# Reading an antibody interface on a DUF2577 protein

The starting design is an antibody Fv that sits across several strands and loops of a DUF2577 domain-containing protein from Enterococcaceae. VH supplies most of the interface, with VL alongside it.

Target sequence: MAGEHLARIIKDSKPKENHLSDMVYGVVTSTSPLTIRVDNRFSITRRHLILSQMVRPLSVTISVTIDGKTGTGSAPVFRSLQSGDRVRMLRISKGQKYYVLDRS

Starting design: VH: QVQLQQSGPRLVRPSQTLSLTCAISGDSITNLDMVWSWIRQSPSRGLEWLGRTYYDESWKNDYAVSVKSRITVNPDTSRNQFTLQLNSVTPEDTALYYCARTIHKGIDDLKFYTDYWGQGTLVTVSS VL: QSALTQPASVSGSPGQSITISCTGTSSDIGRYPYVNWYQQHPDKAPKVLLYEVSKRPSGVSSRFSGSKSGNTASLTISGLQAEDQADYHCSSLNSNSEWVFGGGTKLTVL

Modelled complex:
């Protein structure tokens, strides 16, 4: 009686498979709108993608001082995704979302 | 039922601007699964994709390289419509112009094709 | 000049099968799975028949099938019927995320 109730509570508290995350690799097949294909089996459209900063364009301002003279410049850190880019993603939200981590 | 209704002039003089409007009913221009496109058709070149507008964190526009210097596509969310402007037209721009809805939807079975077309507007560019 | 190459015309008799080819490059058909086929009857807008090479939207007959090998996509119409007489257009996404089209193929049902 009590053991059966506890066992049912433990079973119901386990995460279901569709709630788990795993690492997935894909290839960008369109940038506009953004589309990523996984293993030539399925494609993921923009509304199901969450982009990390590492796959968004970022430039930084650099200031360098040499012999008391200061120069400034701009340096790119991350570029926009391009067709053919391989990306590493986390499958989340019961397979409804993919978090795009970086280029691999 | 989705319907795309086109309007605009059918005769345009060379060097002027071709302007067309596409009114959307049965869907919203802000539908995140949709891309709003202009496509033209001529006997000599067949179907030719001109450009698109769609929303992704901001309004995005993409234009065919062949017309990129002359084309503008603008969404109008308040009127649920989008427009085509093609500057500096020549007789080679004479064509049947379509507005169209392109579906971009899915996670397993991606749909990426044009599923609704306007009625078409035959635009003649001549003196 | 269209970016994709189709035959200008094809013909067939009712009940036969015909195939329409669409040849592109390694920057479009040869690289991306986004190959679509459209049917266009006279004085009508095009209507999608196939997407992603071979997939049929709801309401499209299973008589329409598609395939792709290298830089060439093919549309096959089996059990040819009089209402299949129309123009057929292929399209593909290219490396610039632009849609490119073939010149169209006029199908005559004899």
């Amino acid at each position: 009686m009590a053991g059966e109730h506890l066992a049912r509570i433990i079973k119901d508290s386990k995460p279901k498979e569709n709630h788990l995350s795993d690492m997935v690799y894909g290839v960008v097949t369109s940038t506009s709108p953004l589309t990523i294909r996984v293993d030539n089996r399925f494609s993921i459209t923009r509304r199901h993608l969450i982009l990390s900063q590492m796959v968004r364009p970022l430039s930084v301002t650099i200031s360098v001082t040499i012999d008391g003279k200061t120069g400034t410049g701009s340096a790119p850190v991350f570029r926009s995704l391009q067709s053919g880019d391989r990306v590493r993603m986390l499958r989340i939200s019961k397979g409804q979302k993919y978090y795009v981590l970086d280029r691999s | 039922q989705v319907q795309l209704q086109q309007s605009g002039p059918r005769l345009v003089r060379p060097s002027q601007t071709l302007s067309l409007t596409c009114a959307i009913s049965g869907d919203s221009i802000t539908n995140l699964d949709m891309v709003w496109s202009w496509i033209r058709q001529s006997p000599s070149r067949g179907l030719e994709w001109l450009g698109r507008t769609y929303y992704d964190e901001s309004w995005k526009n993409d234009y065919a390289v062949s017309v990129k210097s002359r084309i503008t596509v603008n969404p109008d969310t308040s009127r649920n419509q989008f427009t085509l402007q093609l500057n500096s037209v020549t007789p080679e721009d004479t064509a049947l112009y379509y507005c169209a809805r392109t579906i971009h939807k899915g996670i397993d079975d991606l749909k990426f094709y044009t599923d609704y077309w306007g009625q078409g507007t035959l635009v003649t560019v001549s003196s | 000049q269209s970016a994709l190459t189709q035959p200008a015309s094809v013909s067939g008799s009712p009940g036969q099968s015909i195939t329409i080819s669409c040849t592109g490059t390694s920057s479009d058909i040869g690289r991306y799975p986004y190959v679509n086929w459209y049917q266009q009857h006279p004085d009508k807008a095009p209507k999608v028949l196939l997407y992603e090479v071979s997939k049929r939207p709801s309401g499209v007959s299973s008589r329409f099938s598609g395939s792709k090998s290298g830089n060439t996509a093919s549309l096959t119409i089996s059990g040819l019927q009089a209402e299949d007489q129309a123009d057929y257009h292929c399209s593909s996404l290219n490396s610039n995320s632009e849609w490119v089209f073939g010149g169209g193929t006029k199908l005559t049902v004899l």

Nothing here is measured: every structure and outcome is a computational prediction. Numbering is sequential along each chain, not an antibody scheme. Antibody residues always carry VH or VL, and unprefixed residues are the target's.

CDR-H3 lies along S43 to T45 and reaches H48, Q96 and Y98. CDR-H2 and CDR-L3 meet the T31 to P33 loop, while acidic antibody side chains pair with R37, R46, R47 and R56. Each mutant is built on and compared with the best design so far, the working design.

## 1. VH L32->W + VH I107->L

VH L32 has no stable target contact, while VH I107 rests against I44, H48, Q96 and Y98. The pair is predicted to improve binding and becomes the working design.

VH W32 lies against R46 and R47, its backbone hydrogen-bonding to R46. VH L107 trades I44 for F42 and pairs its backbone with that of S43. These gains plausibly outweigh the loss of salt bridges to R46, though neither substitution can take sole credit.

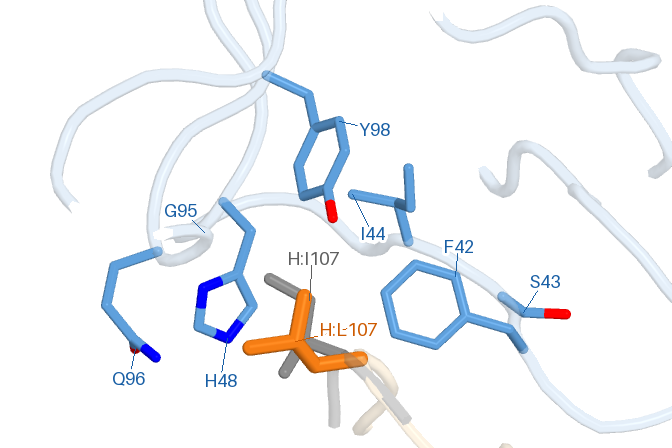
VH I107->L near F42, H48, Q96 and Y98, with the old side chain gray, the new one orange and target residues blue. Dashes in these pictures mark polar contacts in a single prediction; the description keeps to bonds found in a majority of the models.

## 2. VH Y54->R + VH L107->S

VH Y54 hydrogen-bonds to S32 and touches P33 and R46; VH L107 contacts F42, H48, Q96 and Y98. Given these substitutions, the mutant is expected to bind far less well than the working design.

No reliable pose emerges. Serine probably leaves the aromatic patch uncovered, and arginine may be repelled by R46.

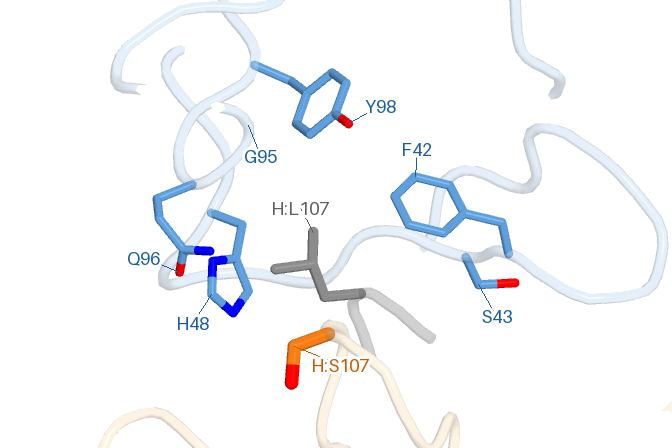
VH L107->S, overlaid on the working design's pose, near F42, H48, Q96 and Y98.

## 3. VH M34->E + VH V35->Q + VH H104->Y

VH M34 bonds to R46 through its backbone, and VH V35 touches P33. VH H104 sits against P33 and T45 and hydrogen-bonds to T35. Predicted target engagement is sharply reduced.

VH Q35 and VH Y104 keep those contacts, and the tyrosine adds a bond to the L34 backbone. However, VH E34 and VH W32 both lack the backbone bonds to R46, suggesting that CDR-H1 has been disturbed.

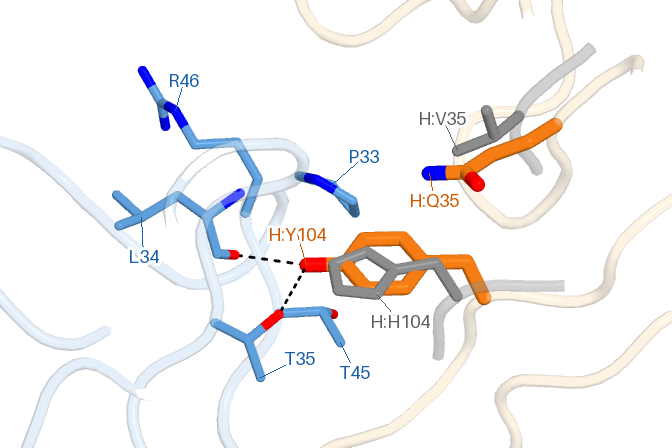
VH H104->Y + VH V35->Q near P33, L34, T35 and T45.

## 4. VL S97->D

VL S97, in CDR-L3, hydrogen-bonds to T31. This mutant's modelled affinity is higher than the working design's, so the substitution is kept.

Aspartate retains that bond, contacts S30 and bonds to the backbone of T31 and S32. As the only change, it earns the credit. The likely reason is that a carboxylate can accept several hydrogen bonds from a loop's exposed NH groups.

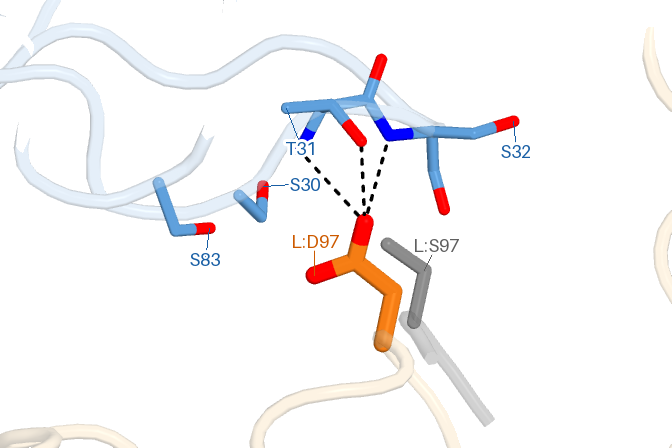
VL S97->D beside S30, T31 and S32.

## 5. VH H104->N + VH D108->L + VL D97->Y

VH H104 contacts P33, T35 and T45, VH D108 pairs backbones with S43, and VL D97 holds S30 to S32. Computed affinity after these substitutions is greatly reduced.

The complex cannot be placed with confidence. Tyrosine presumably fails to reproduce the carboxylate's bonds, though the other changes may also hurt.

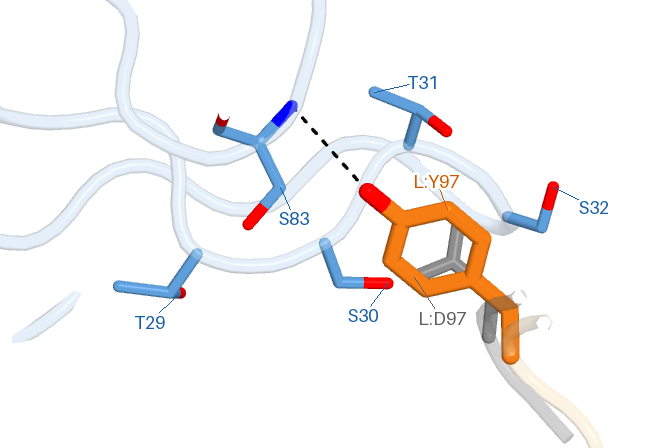
VL D97->Y near T29, S30, T31 and S32.

## 6. VH Y54->N + VH D108->I

VH Y54 spans S32, P33 and R46, and VH D108 makes its backbone bond to S43. The predicted change in binding is a large decrease.

VH N54 only grazes P33, VH I108 hardly reaches F42 and S43, and CDR-H1 loses its backbone bonds to R46. Asparagine looks too small to replace the ring, and isoleucine may shift CDR-H3.

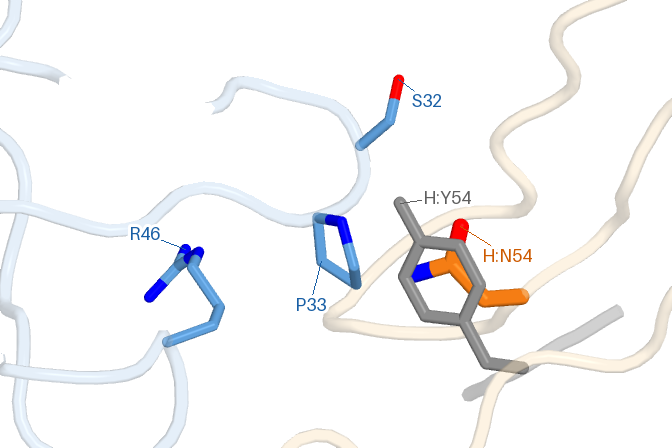
VH Y54->N beside S32, P33 and R46.

## 7. VH G106->T + VL D97->T

The VH G106 backbone hydrogen-bonds to T45, while VL D97 bonds to T31 and S32. The pair is predicted to weaken binding severely.

There is no trustworthy pose to inspect. A branched side chain may not fit where glycine approaches the target, and losing the aspartate probably adds to the cost.

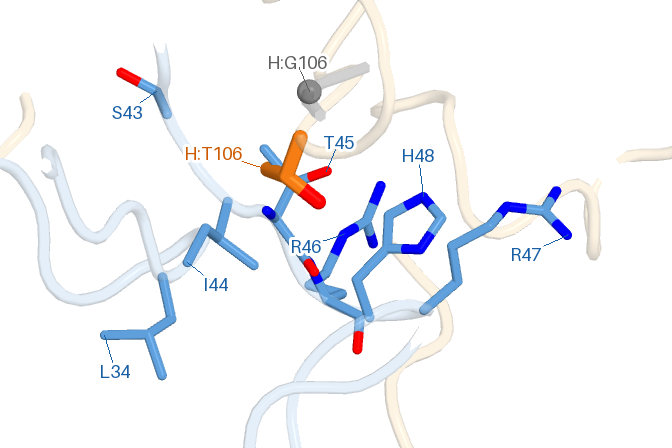
VH G106->T, overlaid on the working design's pose, near S43, I44, T45 and H48.

## 8. VH L107->R + VH L110->Q

VH L107 covers the aromatic patch, and VH L110 leans on T35 and S43. With both replaced, binding is expected to fall short of the working design's.

VH R107 keeps H48 and the S43 bond, touches I44 and bonds to the G95 backbone, but leaves F42, Q96 and Y98. VH Q110 touches F42 and bonds to the S43 backbone. The added hydrogen bonds apparently do not repay the lost leucine packing.

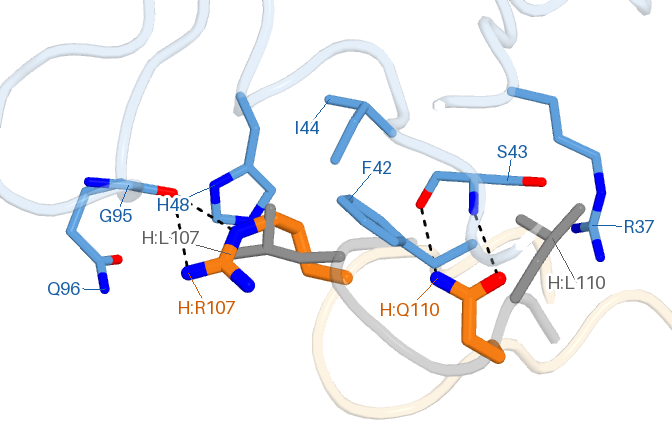
VH L107->R + VH L110->Q among F42, S43, I44, H48 and G95.

## 9. VH L107->N + VL L93->T

VH L107 sits against F42, H48, Q96 and Y98, whereas VL L93 merely brushes T29 and S30. Modelled target engagement drops steeply.

No dependable pose results. A short polar side chain on the aromatic patch is the likelier culprit, but it is not tested alone.

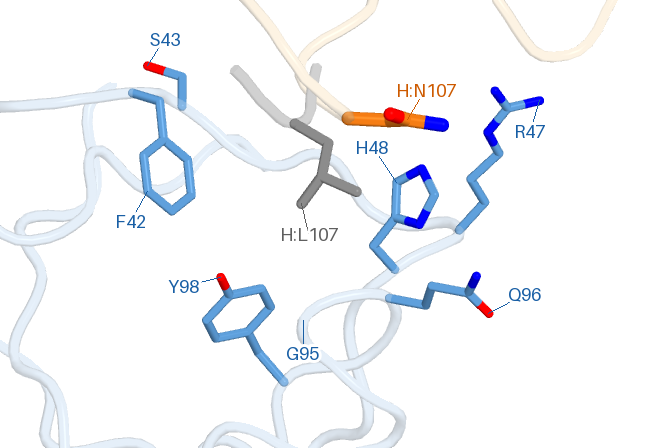
VH L107->N near F42, H48, Q96 and Y98.

## 10. VH R52->M + VH D108->P + VL P33->A

VH R52 bonds to the S32 backbone and touches the target's P33. VH D108 pairs with S43, and VL P33 skims R37. The mutant's predicted affinity is lower.

VH M52 contacts S32 without a hydrogen bond, VH P108 loses the S43 pairing, and VL A33 makes no lasting contact. VH Y54 and VL D97 also lose their bonds to S32, so a loosened network there may explain the decline.

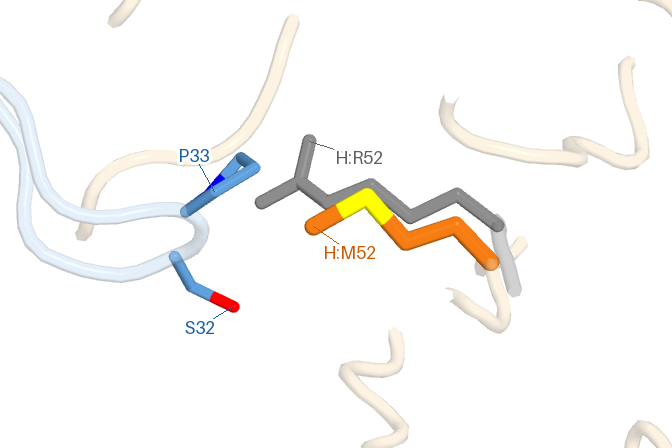
VH R52->M beside the target's S32 and P33.

## 11. VH L107->K + VL D97->S

VH L107 occupies the aromatic patch, and VL D97 grips S30 to S32. Affinity after this pair is computed to be much reduced.

Lysine keeps S43, H48 and Q96 but gives up F42 and Y98, and serine makes only glancing contact. Undoing mutant 4 probably explains part of the drop, and poorer aromatic packing may add to it.

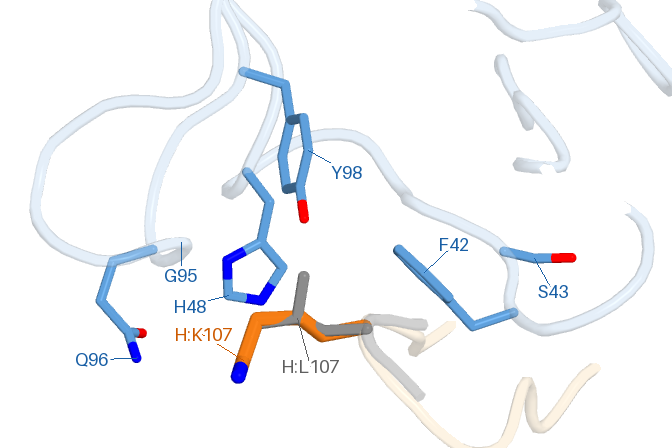
VH L107->K near F42, H48, Q96 and Y98.

## 12. VH Y54->F + VH D56->I + VL Y34->R

VH Y54 hydrogen-bonds to S32, VH D56 lies against R46, and VL Y34 both touches and bonds to T29. The modelled change in binding is a decrease.

VH F54 still covers S32 and P33 but loses the hydrogen bond and the R46 contact. VH I56 stays against R46, and VL R34 keeps only the bond to T29. The missing hydroxyl at VH 54 is a plausible but unproven cause.

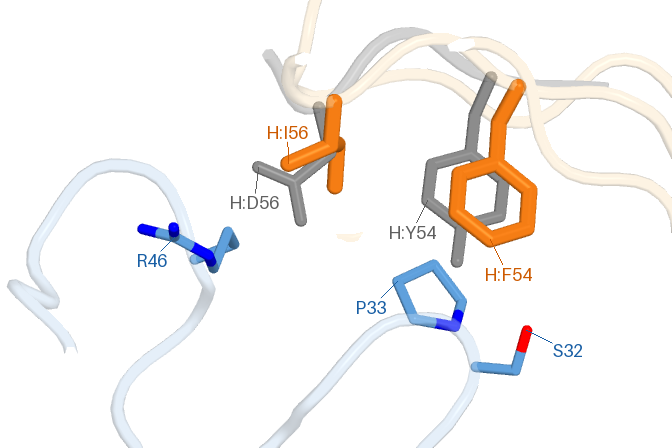
VH Y54->F + VH D56->I near S32, P33 and R46.

## 13. VH D56->G + VH K105->R + VH G106->P

VH D56 contacts R46, VH K105 scarcely reaches T45, and the VH G106 backbone bonds to T45. Together, the substitutions are predicted to weaken binding greatly.

The pose is too uncertain to read. Proline has no backbone NH and restricts the chain's shape, so it may disrupt the approach to T45.

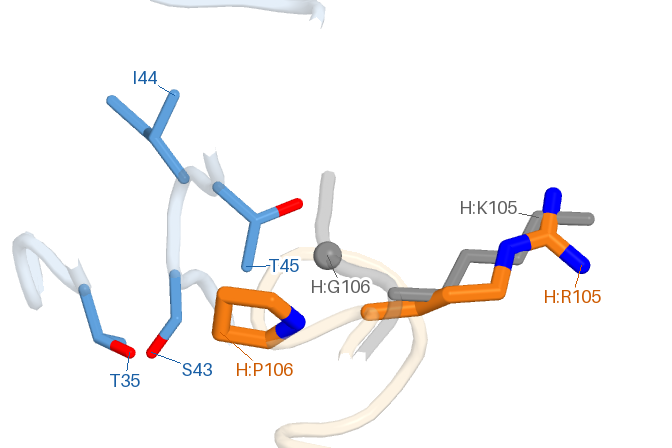
VH G106->P + VH K105->R, overlaid on the working design's pose, near T35, S43, I44 and T45.

## 14. VH W32->L + VH W59->F + VL Y34->K

VH W32 contacts R46 and R47, VH W59 has no persistent target contact, and VL Y34 engages T29. Given these substitutions, the mutant is expected to surpass the working design in binding, and it is kept.

VL K34 hydrogen-bonds to both the side chain and backbone of T29. VH L32 retains the R47 contact and the backbone bond to R46, so tryptophan seems dispensable here. VH F59 stays off the target. VH N31 gains a backbone bond to R46, and VL Y32 reaches V27. The added bonds may explain the gain, but no substitution is isolated.

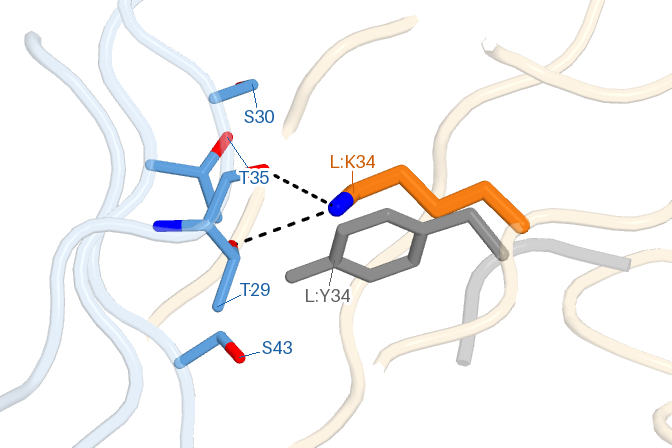
VL Y34->K near T29, S30, T35 and S43.

## What this target wants

Mutant 14 is the best design overall and is predicted to bind far better than the start, with a confidently modelled interface. Its net changes are VH W59->F + VH I107->L + VL Y34->K + VL S97->D.

Final design: VH: QVQLQQSGPRLVRPSQTLSLTCAISGDSITNLDMVWSWIRQSPSRGLEWLGRTYYDESFKNDYAVSVKSRITVNPDTSRNQFTLQLNSVTPEDTALYYCARTIHKGLDDLKFYTDYWGQGTLVTVSS VL: QSALTQPASVSGSPGQSITISCTGTSSDIGRYPKVNWYQQHPDKAPKVLLYEVSKRPSGVSSRFSGSKSGNTASLTISGLQAEDQADYHCSSLNSNDEWVFGGGTKLTVL

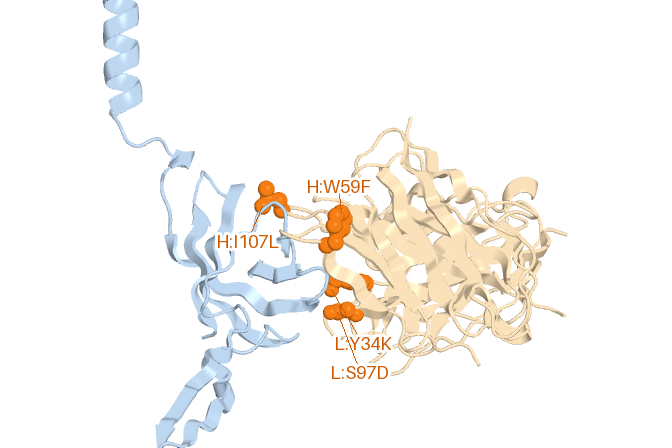
The final complex, with the target pale blue, the antibody pale orange and side chains that differ from the start as orange spheres.

The predictions most clearly favor aspartate at VL 97, facing the backbone of T31 and S32. The other preferences come from combined substitutions and are less certain. They point to leucine at VH 107 on the aromatic patch, leucine at VH 110, glycine at VH 106 beside T45, and a hydrogen-bond donor such as lysine at VL 34. Around S32 and P33, they favor keeping VH R52, VH Y54 and VH H104, which combine packing with hydrogen bonding.

They argue against polar or charged residues at VH 107, threonine or proline at VH 106, nonpolar replacements for VH D108, and changes that pull the CDR-H1 backbone off R46. An extra hydrogen bond does not appear to help when it comes at the expense of these contacts.